Q: What are the target and the starting design?

A: The target is a sensor histidine kinase from Bacillaceae, possibly just one domain of it: MGLIQLGSYKEAIEFISKEMDHAQGFIEFLMREVPDPIIAGFILGKASLASELKIKFNVDQSSSFKDVPASISRDNLITIIGNLINNAFEAVKENNEKGREVSLFLTDLGKDLIIEIEDNGKGIRDKDCCKIFEQGFSTKASSNNQGIGLSLVKNAVDSFGGTITFSTVEGEGTLFTVALPKRGKKNGHPEQH

The starting design is a 63-residue minibinder: NSTIITIYALFAKLRKVFEKIEEIIESGDEDEDELEELIEEYNSLAEELKEEIKKLVEQFKNQ

Q: Where does the binder sit?

A: Its two helices lie against a mostly helical surface. In helix 1, binder I4 and I7 touch target L44, Y8 meets target I27 and M31, and F11, L14, R15 and F18 gather around target M20. Helix 2 reaches target I4 at one end and target G41, F42, G45 and I78 at the other. All structures and binding changes here are a computational model's predictions, not experimental observations.

Q: Each mutant is compared with the reference, the best design so far. What does E to Y at position 32 do?

A: The mutant ranks worse. Binder E32, in helix 2, has no stable contact with the target, and with tyrosine there the binder cannot be placed reliably. The contacts don't explain why. The starting design remains the reference.

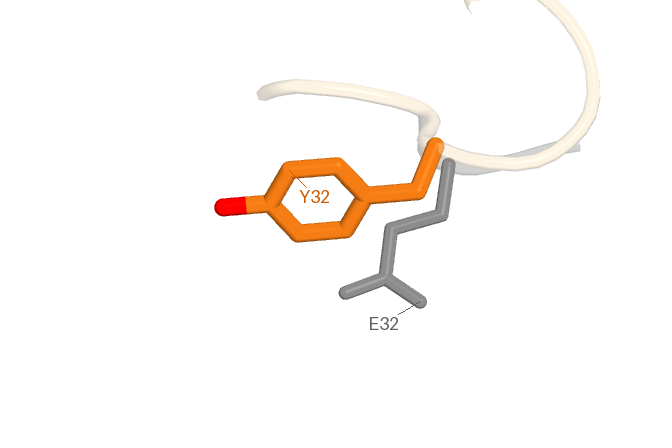
E to Y at position 32, overlaid on the earlier pose, with the old side chain gray, the new one orange, and no target residue (blue in these close-ups) near enough to draw. Only one of the repeated predictions is pictured each time, with dashes for its possible hydrogen bonds; the description keeps to bonds found in a majority of the models.

Q: What about Q to V at position 63?

A: This mutant is predicted to bind much more tightly and becomes the reference. Q63, the binder's C-terminal residue, lies against target I78. Valine keeps that contact, while its backbone forms hydrogen bonds with target K46 and N86. Nearby, binder F60 shifts from target I38 and I78 toward G41. A compact hydrophobic side chain probably suits I78 and settles the tail where its backbone can bond.

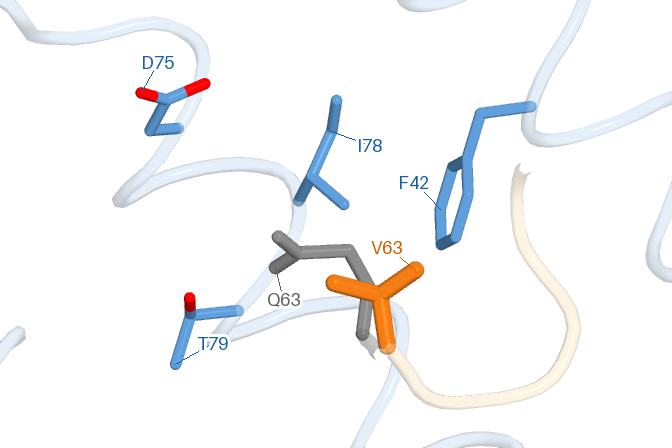
Q to V at position 63, with target F42, D75, I78 and T79.

Q: And F to I at position 11?

A: It ranks far worse. Binder F11, in helix 1, rests on target M20, A23 and Q24, whereas the isoleucine mutant has no dependable placement. Isoleucine is hydrophobic too, but its shorter, branched shape probably cannot cover the surface that the flat ring does.

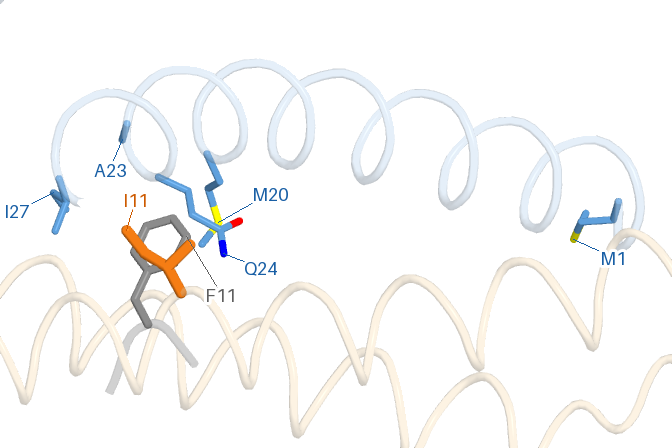
F to I at position 11, with target M1, M20, A23, Q24 and I27.

Q: How does R to H at position 15 fare?

A: It is a better predicted binder, and H15 joins V63 in the reference. In helix 1, arginine touches target M20, hydrogen-bonds to Q24 and forms a salt bridge with D21. Histidine gives up the salt bridge, keeps the other interactions and also leans on Q24. Binder F11 gains target I27, binder E47 gains target L3, and binder I4 trades target I27, L30 and M31 for G41. A compact polar ring may fit here well enough to outweigh the lost charge pair.

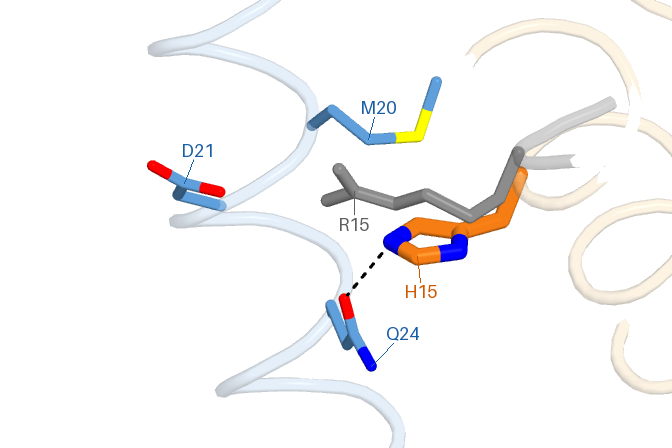
R to H at position 15, with target M20, D21 and Q24.

Q: What happens with E to Y at position 22?

A: Predicted binding is much weaker. In the reference, E22 in helix 1 hydrogen-bonds to target S17. With tyrosine, the binder's position becomes uncertain. The bulky ring may be unable to present its hydroxyl where the carboxylate meets the serine.

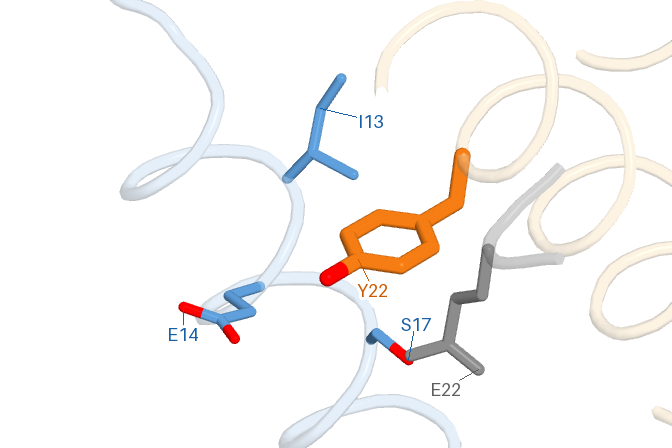
E to Y at position 22, with target I13, E14 and S17.

Q: And A to L at position 46?

A: The mutation is predicted to be strongly deleterious. Binder A46, in helix 2, only grazes target M1, G2 and L3, and leucine leaves no reliable bound arrangement. Light contact need not mean spare room: the larger side chain may crowd the target's N-terminal loop.

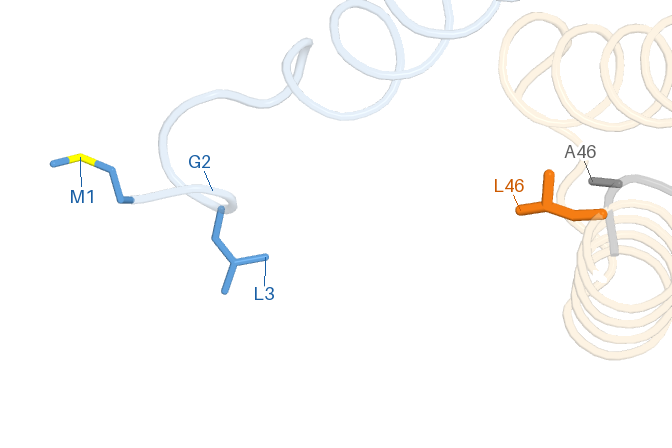
A to L at position 46, with target M1, G2 and L3.

Q: What does F to I at position 60 do?

A: The result is a far poorer predicted binder. In the current reference, F60 at the end of helix 2 lies against target G41, F42 and I78, and its backbone hydrogen-bonds to K46. The isoleucine mutant cannot be positioned with confidence. Glycine leaves an open patch on a helix, which a broad ring plausibly covers better.

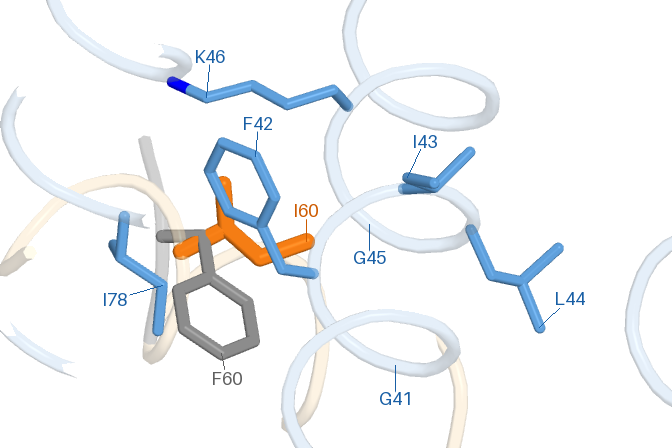
F to I at position 60, overlaid on the earlier pose, with target G41 through K46 and I78.

Q: What about F to I at position 11 again, now with H15 present?

A: It ranks far worse here too. Binder F11 now touches target I27 as well as M20, A23 and Q24, and isoleucine again yields no trustworthy complex. The same result in both backgrounds suggests that shape matters here beyond hydrophobicity.

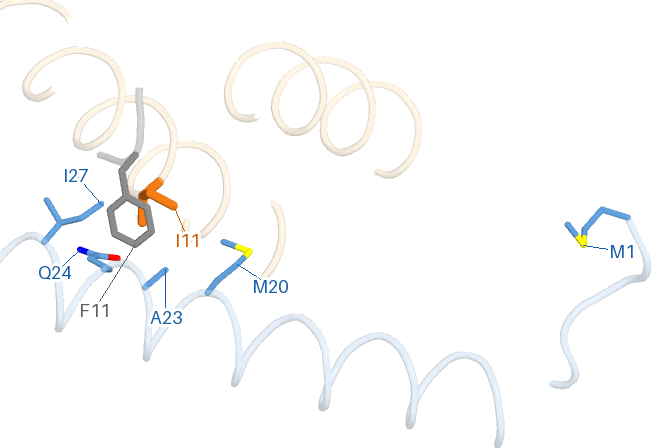
F to I at position 11 in the H15 background, with target M1, M20, A23, Q24 and I27.

Q: And F to L at position 18?

A: This mutant is predicted to bind far more weakly. Binder F18, in helix 1, spans target I4, I13, I16, S17 and M20. With leucine, the binding geometry is unresolved. The smaller side chain probably cannot bridge this wide, largely hydrophobic patch.

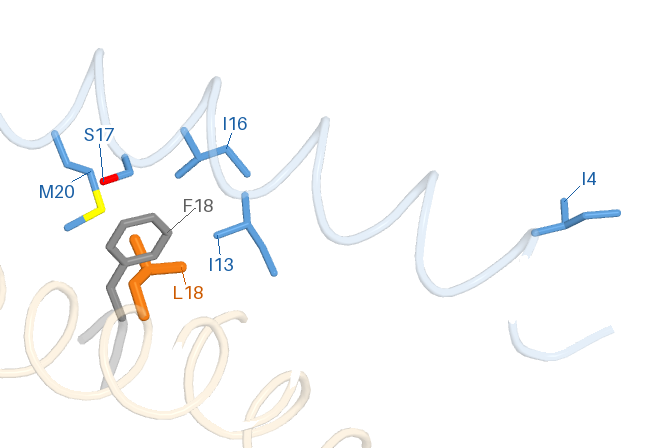
F to L at position 18, with target I4, I13, I16, S17 and M20.

Q: How does V to A at position 63 compare?

A: It ranks far worse, and the binder has no convincing placement. Binder V63 touches target I78 and bonds through its backbone to K46 and N86. Alanine has the same backbone groups, so valine's extra nonpolar bulk may be what holds them in position.

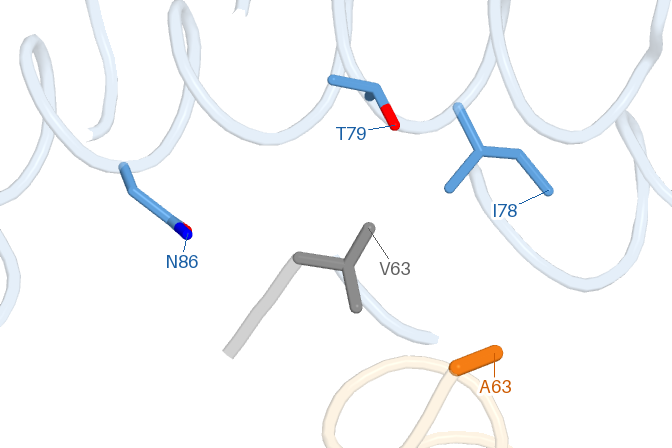
V to A at position 63, overlaid on the earlier pose, with target I78, T79 and N86.

Q: What about K to E at position 61?

A: The mutation is predicted to be highly deleterious. Binder K61, in the C-terminal tail, only brushes target K46 and N86, and with glutamate the complex is poorly defined. A negative charge near a target lysine might seem attractive, so these contacts don't account for the result.

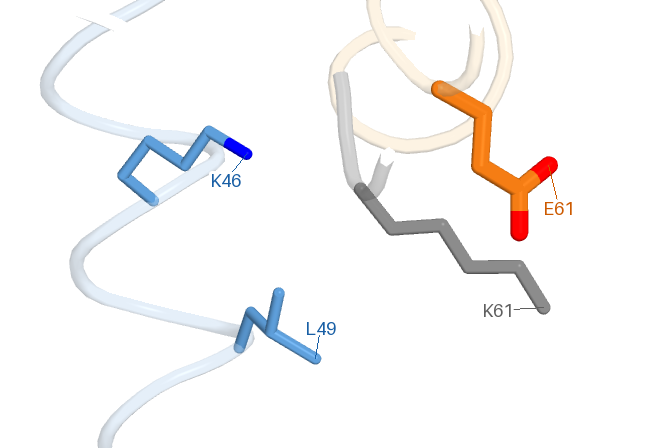
K to E at position 61, with target K46 and L49.

Q: And L to V at position 56?

A: It is a much poorer predicted binder. Binder L56, in helix 2, sits against target G41 and L44, while the valine mutant finds no clear seat. Valine has a shorter reach and is less favorable in helices, and either could contribute.

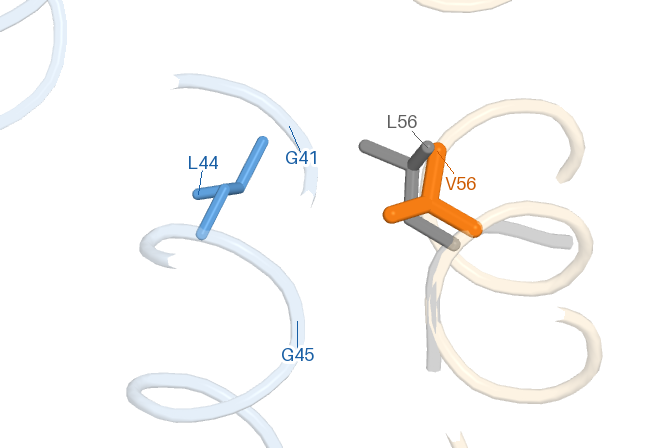
L to V at position 56, with target G41, L44 and G45.

Q: What does E to D at position 30 do?

A: The mutant ranks far worse. Binder E30, in the loop between the helices, forms a salt bridge with target K10, but aspartate makes no lasting target contact. Binder F18 also loses target I4, and binder I39 loses target I4 and L6. The charge is unchanged, so being one carbon shorter probably breaks the bridge and loosens this end of the interface.

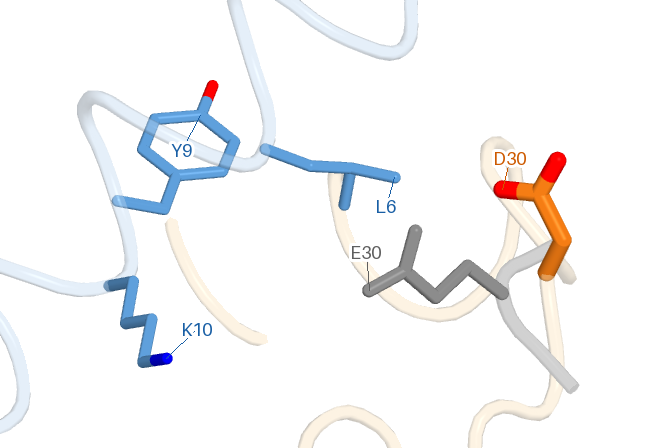
E to D at position 30, with target L6, Y9 and K10.

Q: How does V to R at position 57 fare?

A: It is predicted to bind more tightly, and the reference now carries H15, R57 and V63. In helix 2, valine touches target S48 and L49. Arginine keeps both, hydrogen-bonds to S48 and reaches E52 to form a salt bridge. Its long aliphatic stem seems to replace valine's packing while its charged tip finds polar partners.

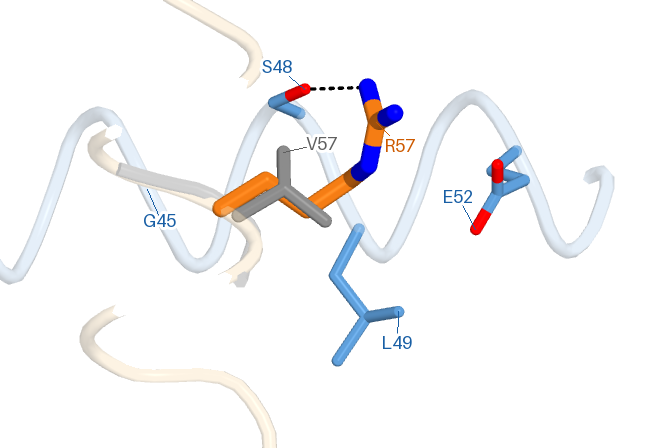
V to R at position 57, with target G45, S48, L49 and E52.

Q: What about F to L at position 18, now with R57 present?

A: It ranks worse, though by less than before. Leucine holds target I16 and M20 but loses the ring's contacts with target I4, I13 and S17. Binder F11 and H15 no longer rest against target Q24, and binder I4 moves from target G41 to I27, L30 and M31. This supports the idea that leucine underfills the patch.

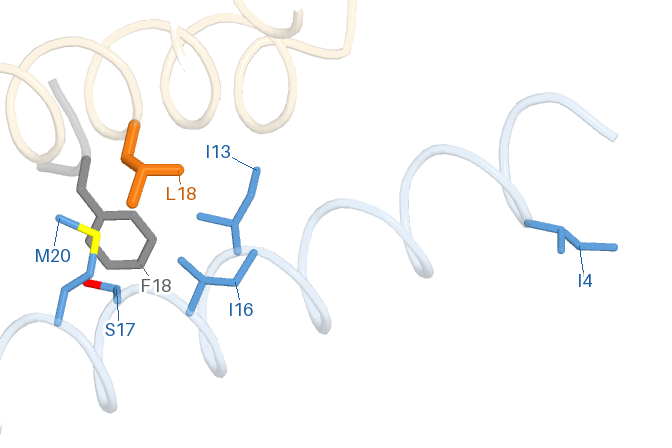
F to L at position 18 in the R57 background, with target I4, I13, I16, S17 and M20.

Q: And Y to R at position 8?

A: This one is predicted to bind more weakly. Binder Y8, in helix 1, covers target I27 and M31. Arginine touches both and adds a salt bridge with E28. Binder I4 shifts from target G41 to L30 and M31, binder I5 gains target P37, and binder H15 loses its packing against target Q24. An aromatic ring may suit these nonpolar residues better, and the new charge pair evidently doesn't compensate.

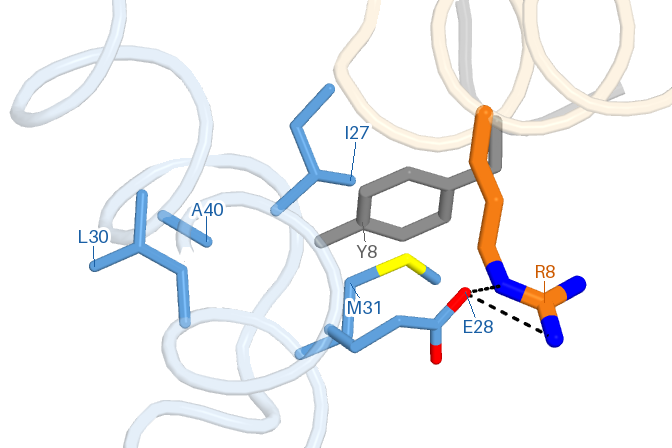
Y to R at position 8, with target I27, E28, L30, M31 and A40.

Q: What does E to Y at position 32 do in this reference?

A: It ranks far worse. Neither side chain contacts the target consistently, yet binder H15 loses its packing against target Q24, and binder E22 loses its hydrogen bond to target S17. The effect appears indirect, and the contacts don't reveal its cause.

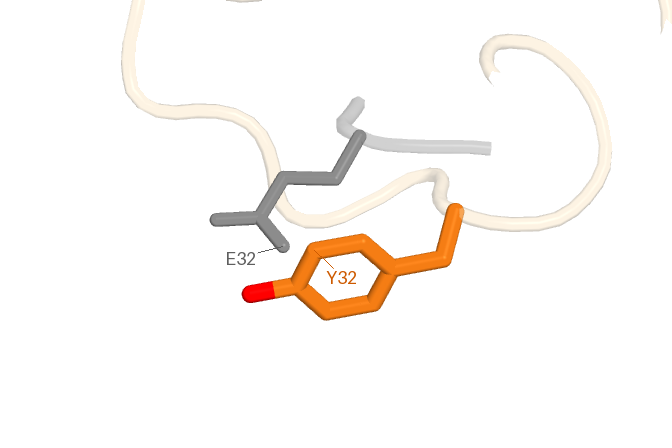
E to Y at position 32 in the R57 background, with no target residue near enough to draw.

Q: Which design is best overall?

A: The one combining R to H at position 15, V to R at position 57 and Q to V at position 63. It ranks far better than the start, and its interface is predicted with confidence.

Its sequence is: NSTIITIYALFAKLHKVFEKIEEIIESGDEDEDELEELIEEYNSLAEELKEEIKKLREQFKNV

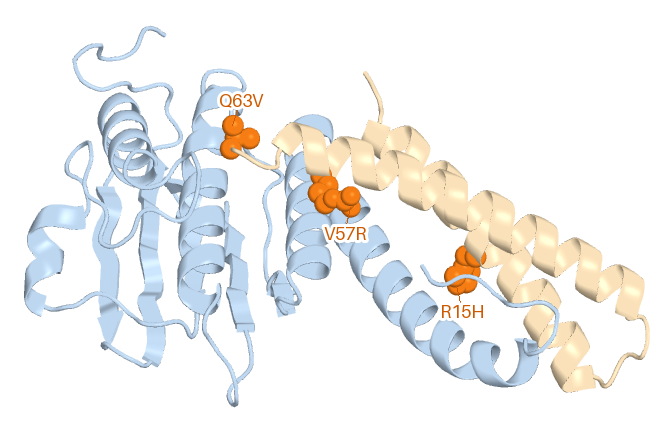
The final complex, with the target pale blue, the binder pale orange and the side chains that differ from the start as orange spheres.

Q: What does this target want from a binder?

A: The predictions favor a hydrophobic core with broad aromatic rings: binder Y8 on target I27 and M31, F11 on target M20 through I27, F18 on the patch around target I16, and F60 on target G41, F42 and I78. They also favor leucine at binder position 56, against target L44, and valine at 63, against target I78 with its backbone bonded to K46 and N86.

Around that core, they favor polar side chains of the right reach: binder H15 for target Q24, E22 for target S17, E30 for target K10, and R57 for target S48 and E52.

They disfavor replacing the rings with aliphatic or charged side chains, shortening binder residues 30, 56 or 63, and putting tyrosine at 22 or leucine at 46. Binder E32 and K61 are best retained, although the reasons are unclear. A salt bridge is no guarantee of better predicted binding, so each one should be weighed against the packing that changes with it.